# Substitutions in a nanobody against a bacterial UPF0033 domain-containing protein

The starting design is a 123-residue nanobody (VHH) that sits against a largely helical surface of a bacterial UPF0033 domain-containing protein, chiefly through its CDR2 and CDR3 loops. All structures and outcomes here are computed, not measured.

Target sequence: MVEVDVRGLSCPIPVVKTKKAMEQNPGQTLAVLTDNETSRENVSRLAENWGYQVQVEKVAGGYRLLLTPNKS

Starting design: QVQLVESGGGLVQAGGSLRLSCTASGRPISDFNVAWFRQAPGKERDRVSAISDSGRLTWYHDSVKGRFTISRDNAKNTVYLQMNSLKPEDTAVYYCAATDDDILIYESEMKYWGQGTQVTVSS

The two are predicted to dock like this:
């Protein structure tokens, strides 16, 4: 599982890093660590736009997002 | 200043194939995420497929997966939609659209639109 840590980063960097990780790891589930609502929302929207399923876990200090590519 | 021009539409029998082209001018197509949309009469315009600016991410609507393939050729400044195993339900005007926003490829986020090309699939 590929981990992407975007805590402490400002818009648009969390989305830019997540998109790059998606591009570099095709077909793999990503775990994205966020520390604010804006990053959680924007990373979720990016992932959904490209067909990933998003599971959000509330964790200490923020959110852990599981981005699962949609197989077909 | 940026213009997109679609081509390759036409009339084809069910089961047939067409390749649509979307050619950019004004700016290189490599600057953009590109999506194909289609609109049948009396229906809302739906996103069919998309390709990221790097070409490494692609997306397909479930109704076209396995039949349509999106690709880009930056040297020709063109994005293609290869449409195989066409069905009458694929009949629509097809639009290419582009955005340089890294986040969203929804219809409301597209900055540039082509004029559309008609695809008609007969039974």
């Amino acid at each position: 599982m590929v981990e992407v840590d975007v805590r402490g980063l400002s818009c648009p960097i969390p989305v830019v890093k997540t998109k790059k990780a998606m591009e570099q790891n095709p077909g793999q589930t990503l775990a994205v660590l966020t520390d604010n609502e804006t990053s959680r929302e924007n990373v979720s929207r990016l992932a959904e736009n490209w067909g990933y399923q998003v599971q959000v876990e509330k964790v200490a200090g923020g959110y852990r997002l599981l981005l699962t590519p949609n197989k077909s | 200043q940026v213009q997109l021009v679609e081509s390759g539409g036409g009339l084809v029998q069910a089961g047939g194939s067409l390749r649509l082209s979307c050619t950019a001018s004004g700016r290189p197509i490599s600057d953009f995420n590109v999506a194909w949309f289609r609109q049948a009469p009396g229906k809302e315009r739906d996103r069919v497929s998309a390709i990221s600016d790097s070409g490494r991410l692609t997306w397909y609507h479930d109704s076209v997966k396995g039949r349509f393939t999106i690709s880009r050729d930056n040297a020709k400044n063109t994005v293609y939609l290869q449409m195989n195993s066409l069905k009458p339900e694929d009949t629509a005007v097809y639009y290419c659209a582009a955005t340089d926003d890294d986040i969203l490829i929804y219809e409301s986020e597209m900055k540039y639109w082509g004029q559309g090309t008609q695809v008609t699939v007969s039974s």

Numbering runs sequentially along each chain, without an antibody scheme. Binder residues Asn33, Ala50, Ser52, Leu57, Trp59 and Ile105 gather around target Trp50. Target Lys19 forms salt bridges with binder Asp53 and Asp102, while target Glu23 takes hydrogen bonds from binder Ser52 and Ser54. CDR3 also reaches target Val15, Arg45 and Asn49. Each round alters the running best, initially this starting design.

Round 1. With Ile51 to Val, Trp59 to Gln and Leu104 to Ser, the binder is predicted to associate less readily than the running best. Val51 stays peripheral and Gln59 still meets target Trp50, but Ser104 gives up the contact with target Arg45. Binder Arg47 also loses its hydrogen bond to the backbone of target Asn49. No single substitution can be blamed.

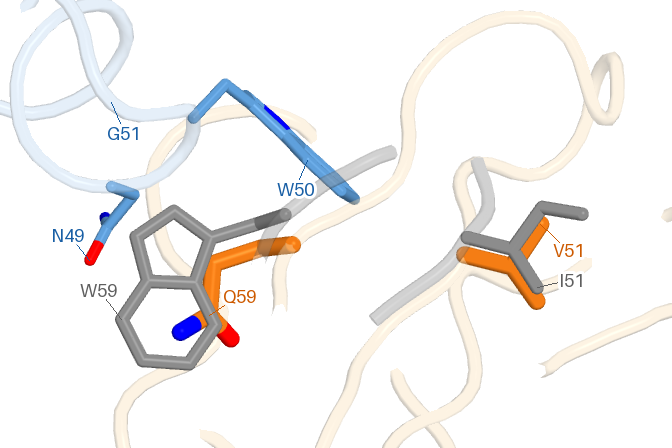
Trp59 to Gln and Ile51 to Val near target Asn49 and Trp50, with old side chains gray, new ones orange and target residues blue. In every panel, a dashed line is a polar contact in that particular model; some don't hold up in repeat predictions, and the text doesn't count them.

Round 2. The Ser54 to Lys variant is predicted to bind worse. In CDR2, serine hydrogen-bonds to target Glu23, whereas lysine only lies against it. A complementary charge apparently does not replace a short, well-placed hydrogen bond.

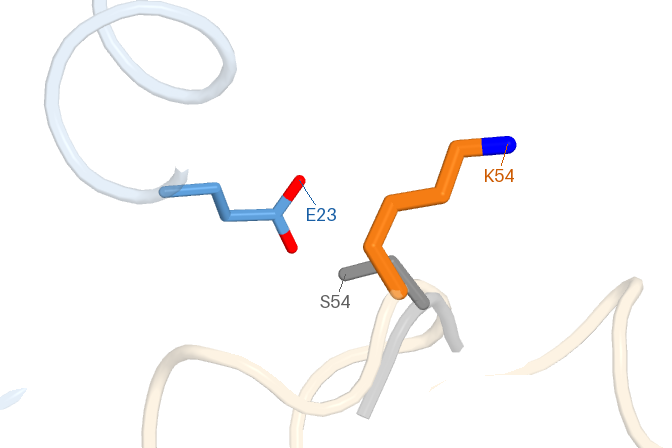
Ser54 to Lys beside target Glu23.

Round 3. For Ile51 to Trp, Ser52 to Met and Thr58 to Leu, predicted binding is sharply down. The variant cannot be placed reliably, so its contacts are unknown. Of these CDR2 residues, only Ser52 originally engages the target closely, at Glu23 and Trp50, making crowding there one possible cause.

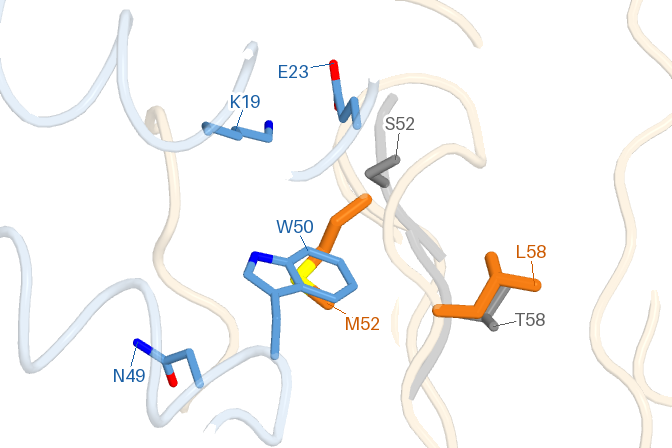
Ser52 to Met and Thr58 to Leu, overlaid on the earlier pose near target Lys19, Glu23 and Trp50.

Round 4. Modelled binding after Trp59 to Leu is worse than that of the running best. Either side chain at this CDR2 position contacts target Trp50, but the broad, flat indole probably complements the target's ring better than a smaller, branched group does.

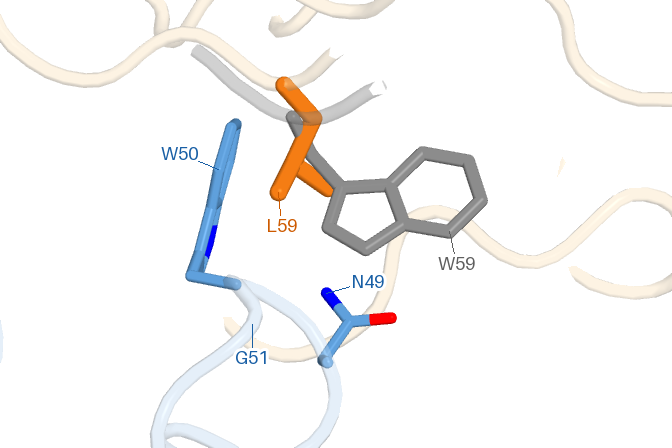
Trp59 to Leu near target Asn49, Trp50 and Gly51.

Round 5. With Ile51 to Met, Ser54 to Arg and Trp59 to Ile, the binder is expected to associate less readily. Arg54 trades serine's hydrogen bond for a salt bridge with target Glu23, Ile59 still meets target Trp50, and Met51 stays marginal. Binder Arg47 loses its bond to target Asn49. The new ion pair seems insufficient to offset the combined changes.

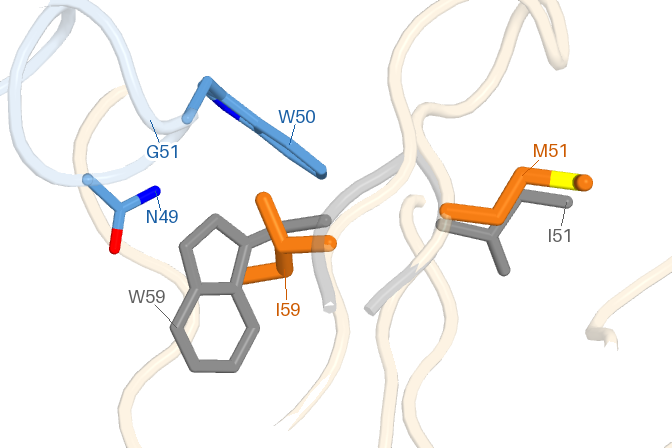
Trp59 to Ile and Ile51 to Met near target Asn49 and Trp50.

Round 6. The Leu104 to Gly variant is predicted to bind about the same and is not kept. Removing this CDR3 side chain ends its contact with target Arg45, which instead forms a salt bridge with binder Glu109. The gain may balance the loss.

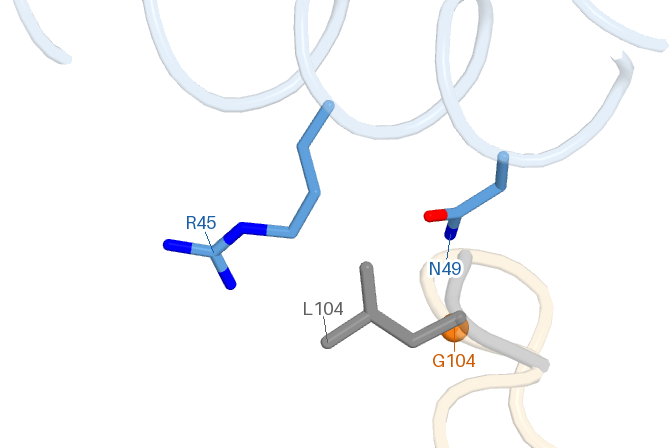
Leu104 to Gly near target Arg45 and Asn49.

Round 7. For Asn33 to Phe, Ser52 to Leu and Ile105 to Asn, computed binding falls steeply, and no dependable pose emerges. All three original residues border target Trp50. The greasy side chains at 33 and 52 cannot reproduce the hydrogen bonds to target Lys19 and Glu23, and their bulk may also interfere.

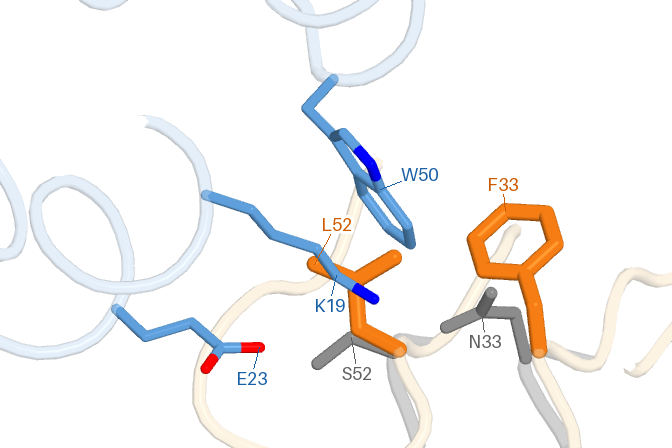
Ser52 to Leu and Asn33 to Phe, overlaid on the earlier pose near target Lys19, Glu23 and Trp50.

Round 8. Predicted binding after Ser52 to Gly is worse than that of the running best. Glycine loses the hydrogen bond to target Glu23 and only grazes target Trp50, suggesting that this site needs some side chain to fill it.

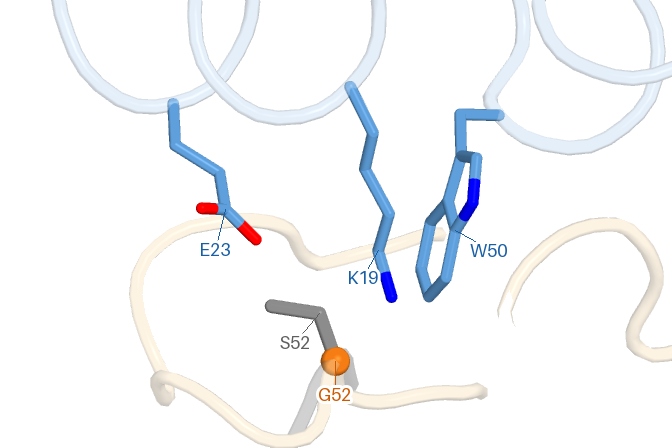
Ser52 to Gly near target Lys19, Glu23 and Trp50.

Round 9. With Leu57 to Arg, Trp59 to Glu and Tyr106 to Thr, the binder is predicted to associate far less readily. Its placement is uncertain. Originally, Leu57 and Trp59 cover target Trp50 and Tyr106 rests on target Asn49. Putting charges into the nonpolar patch is plausibly costly, although the individual effects are unresolved.

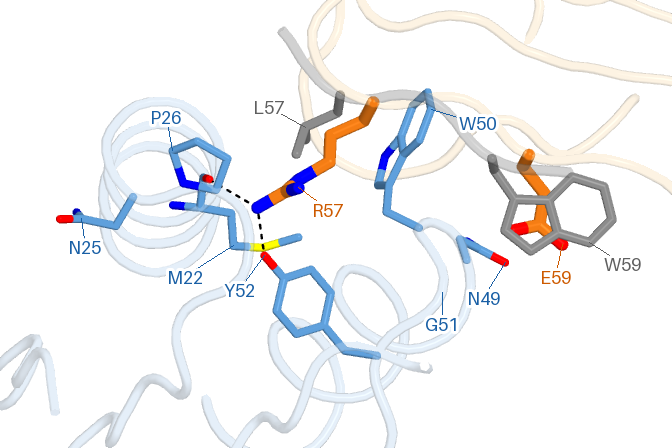
Leu57 to Arg and Trp59 to Glu near target Met22, Asn49 and Trp50.

Round 10. The Ser52 to Tyr variant is expected to bind far worse. It yields no trustworthy pose, but serine's position against target Glu23 and Trp50 suggests too little room for an aromatic ring.

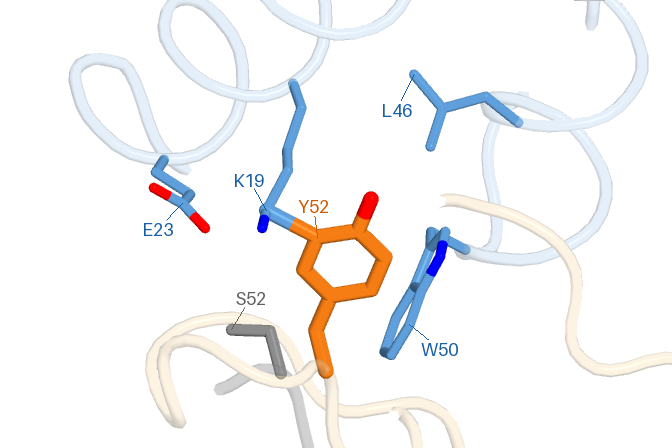
Ser52 to Tyr near target Lys19, Glu23, Leu46 and Trp50.

Round 11. For Tyr106 to Leu, predicted binding is flat, and the running best stands. Both residues lean on target Asn49, so this CDR3 contact appears to need neither the ring nor its hydroxyl.

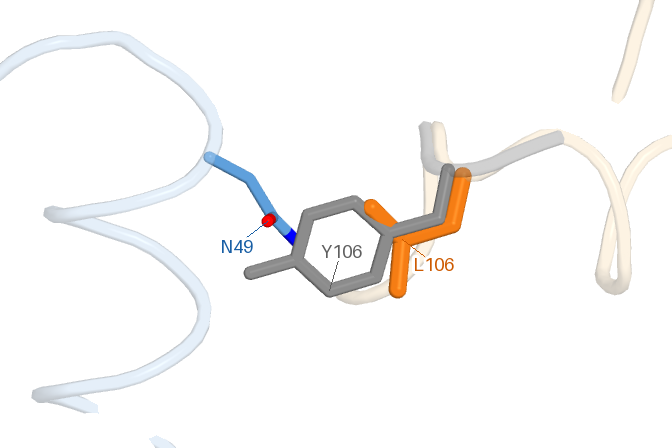
Tyr106 to Leu beside target Asn49.

Round 12. Computed binding after Ser52 to Asn is worse than that of the running best. Asparagine keeps the hydrogen bond to target Glu23 and the contact with target Trp50, but binder Asn33, in CDR1, loses its hydrogen bond to target Lys19. Even modest extra bulk seems to disturb the neighbors.

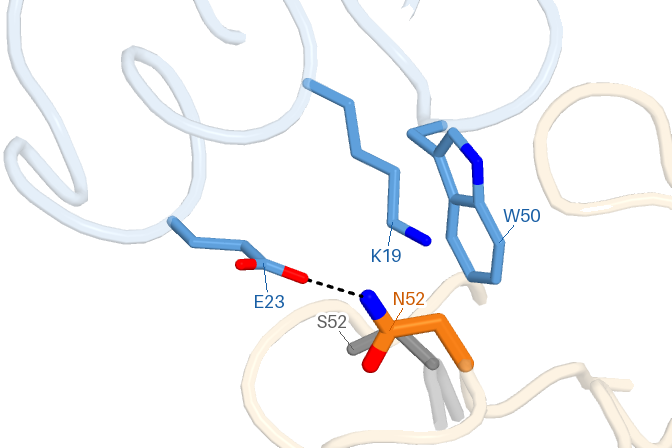
Ser52 to Asn near target Lys19, Glu23 and Trp50.

Round 13. With Asp102 to Glu, the binder is predicted to associate about as readily as the running best, which stays unchanged. The longer CDR3 side chain meets target Val16 instead of pairing with target Lys19, suggesting that this salt bridge is replaceable.

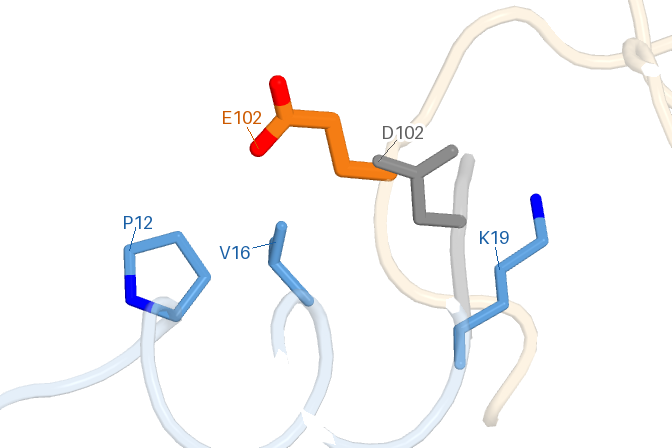
Asp102 to Glu near target Pro12, Val16 and Lys19.

Round 14. The variant with Trp59 to Glu, Leu104 to Gln and Tyr106 to Leu is predicted to bind worse. Glu59 sets a carboxylate against target Trp50, while the CDR3 contacts with target Arg45 and Asn49 become faint. Losing the indole may contribute, as in round 4.

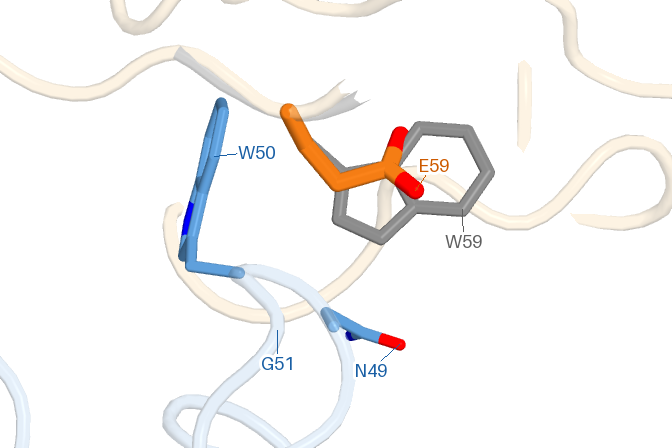
Trp59 to Glu near target Asn49, Trp50 and Gly51.

Round 15. For Ile105 to Ser, predicted binding is up, and the variant becomes the running best. Isoleucine lies against target Asn49 and Trp50, whereas serine only brushes Asn49. These contacts do not explain the gain, though a small polar residue may let CDR3 settle differently.

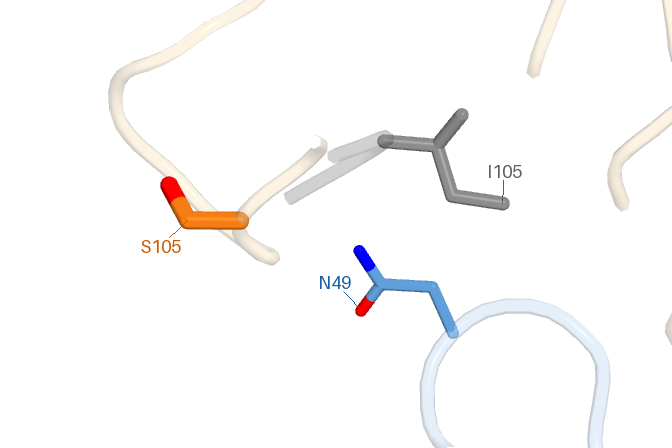
Ile105 to Ser beside target Asn49, with the earlier binder overlaid on the variant's pose.

Round 16. Modelled binding after Arg56 to Leu is on par with that of the running best, and the substitution is dropped. Both side chains contact target Glu23, so the charge seems dispensable. Binder Asn33 loses contact with target Trp50, and binder Ser52 its hydrogen bond to target Glu23, without evident net cost.

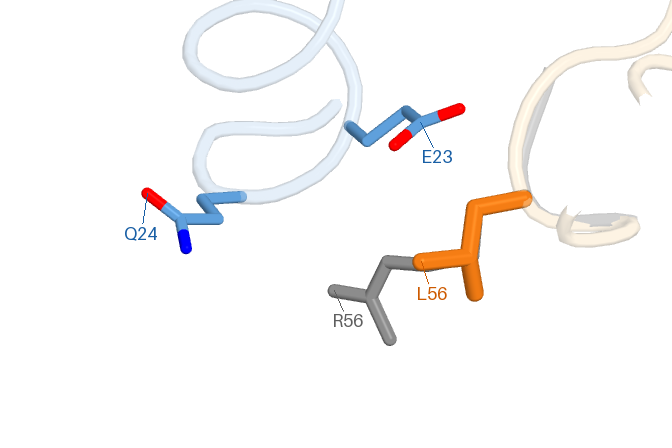
Arg56 to Leu near target Glu23 and Gln24.

Round 17. With Thr58 to Met, the binder is expected to associate about as readily as the running best, so threonine stays. Either residue only skims target Trp50, consistent with a peripheral CDR2 position.

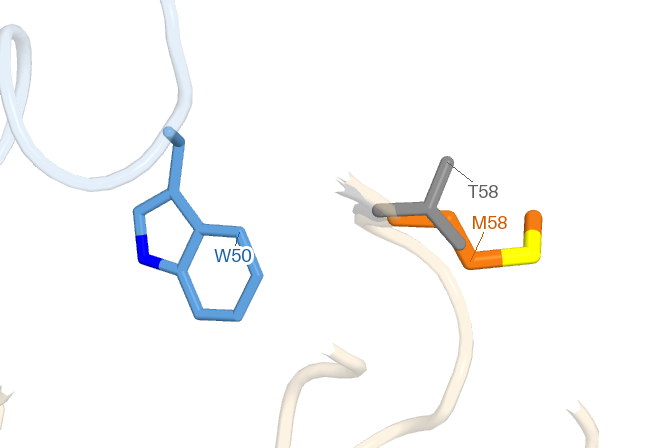
Thr58 to Met near target Trp50.

Round 18. The variant with Asp102 to Val, Leu104 to Gly and Tyr106 to Arg is predicted to bind far better and becomes the running best. Val102 replaces the salt bridge to target Lys19 with a hydrogen bond from its own backbone. Leu104, by now resting on target Asn49, gives way to a glycine with little contact, while Arg106 hydrogen-bonds to that asparagine, which tyrosine had come merely to graze. Binder Ile103 gains contact with target Leu46 and recovers a backbone hydrogen bond to target Asn49. Binder Leu57 reaches target Lys19, although binder Ser52 loses its bond to target Glu23. CDR3 appears to seat more closely, but no one substitution can take the credit.

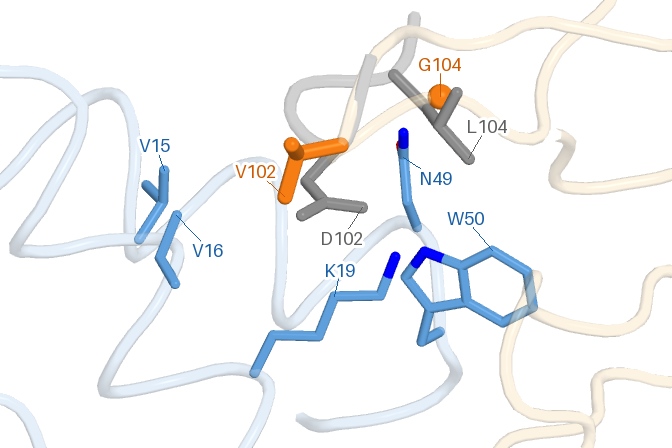
Asp102 to Val and Leu104 to Gly near target Val15, Lys19, Asn49 and Trp50.

Round 19. For Leu57 to Asn, predicted binding is sharply down, and leucine stays. Leucine spans target Lys19, Met22, Glu23 and Trp50. Asparagine keeps the Trp50 contact and hydrogen-bonds to Glu23, but loses Lys19 and Met22. The polar bond apparently cannot repay the lost hydrophobic coverage.

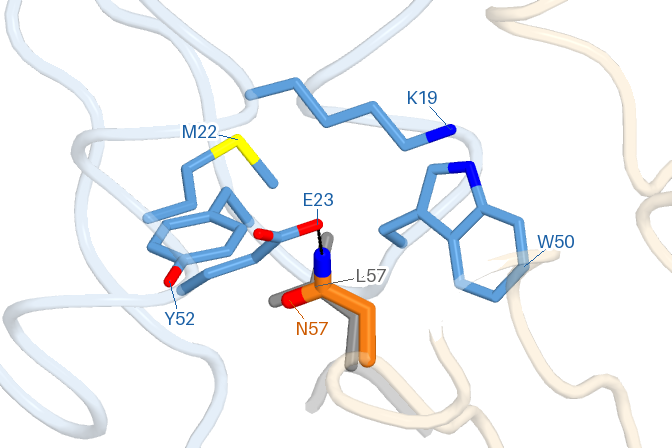
Leu57 to Asn near target Lys19, Met22, Glu23 and Trp50.

The best design overall comes from round 18 and carries Asp102 to Val, Leu104 to Gly, Ile105 to Ser and Tyr106 to Arg. It is predicted to bind far better than the starting design, with a confidently modelled interface.

Final design: QVQLVESGGGLVQAGGSLRLSCTASGRPISDFNVAWFRQAPGKERDRVSAISDSGRLTWYHDSVKGRFTISRDNAKNTVYLQMNSLKPEDTAVYYCAATDDVIGSRESEMKYWGQGTQVTVSS

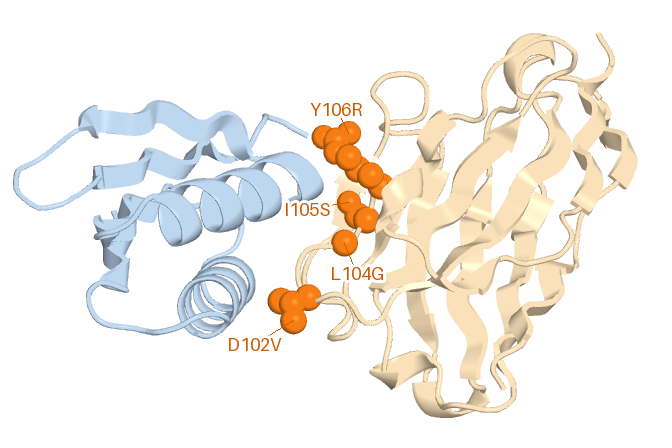
The whole final complex, with the target pale blue, the binder pale orange and side chains that differ from the start as orange spheres.

The predictions favor a binder that covers target Trp50 and Met22 with nonpolar surface, using leucine at 57 and tryptophan at 59. They favor serine at 52, probably for its size, since its hydrogen bond is absent from the final design. Around this patch, binder Ser54 bonds to target Glu23, and binder Asn33 and Asp53 hold target Lys19.

In CDR3, they favor a small polar serine at 105 and the combination of Val102, Gly104 and Arg106. In that setting, binder Ile103 lies against target Val15, Asn42, Arg45 and Leu46, while binder Arg47, Ile103, Ser105, Arg106 and Glu109 hydrogen-bond to target Asn49. The changes to avoid are enlarging or removing the side chain at 52, placing a long basic residue at 54, making 57 polar, and shrinking the aromatic side chain at 59.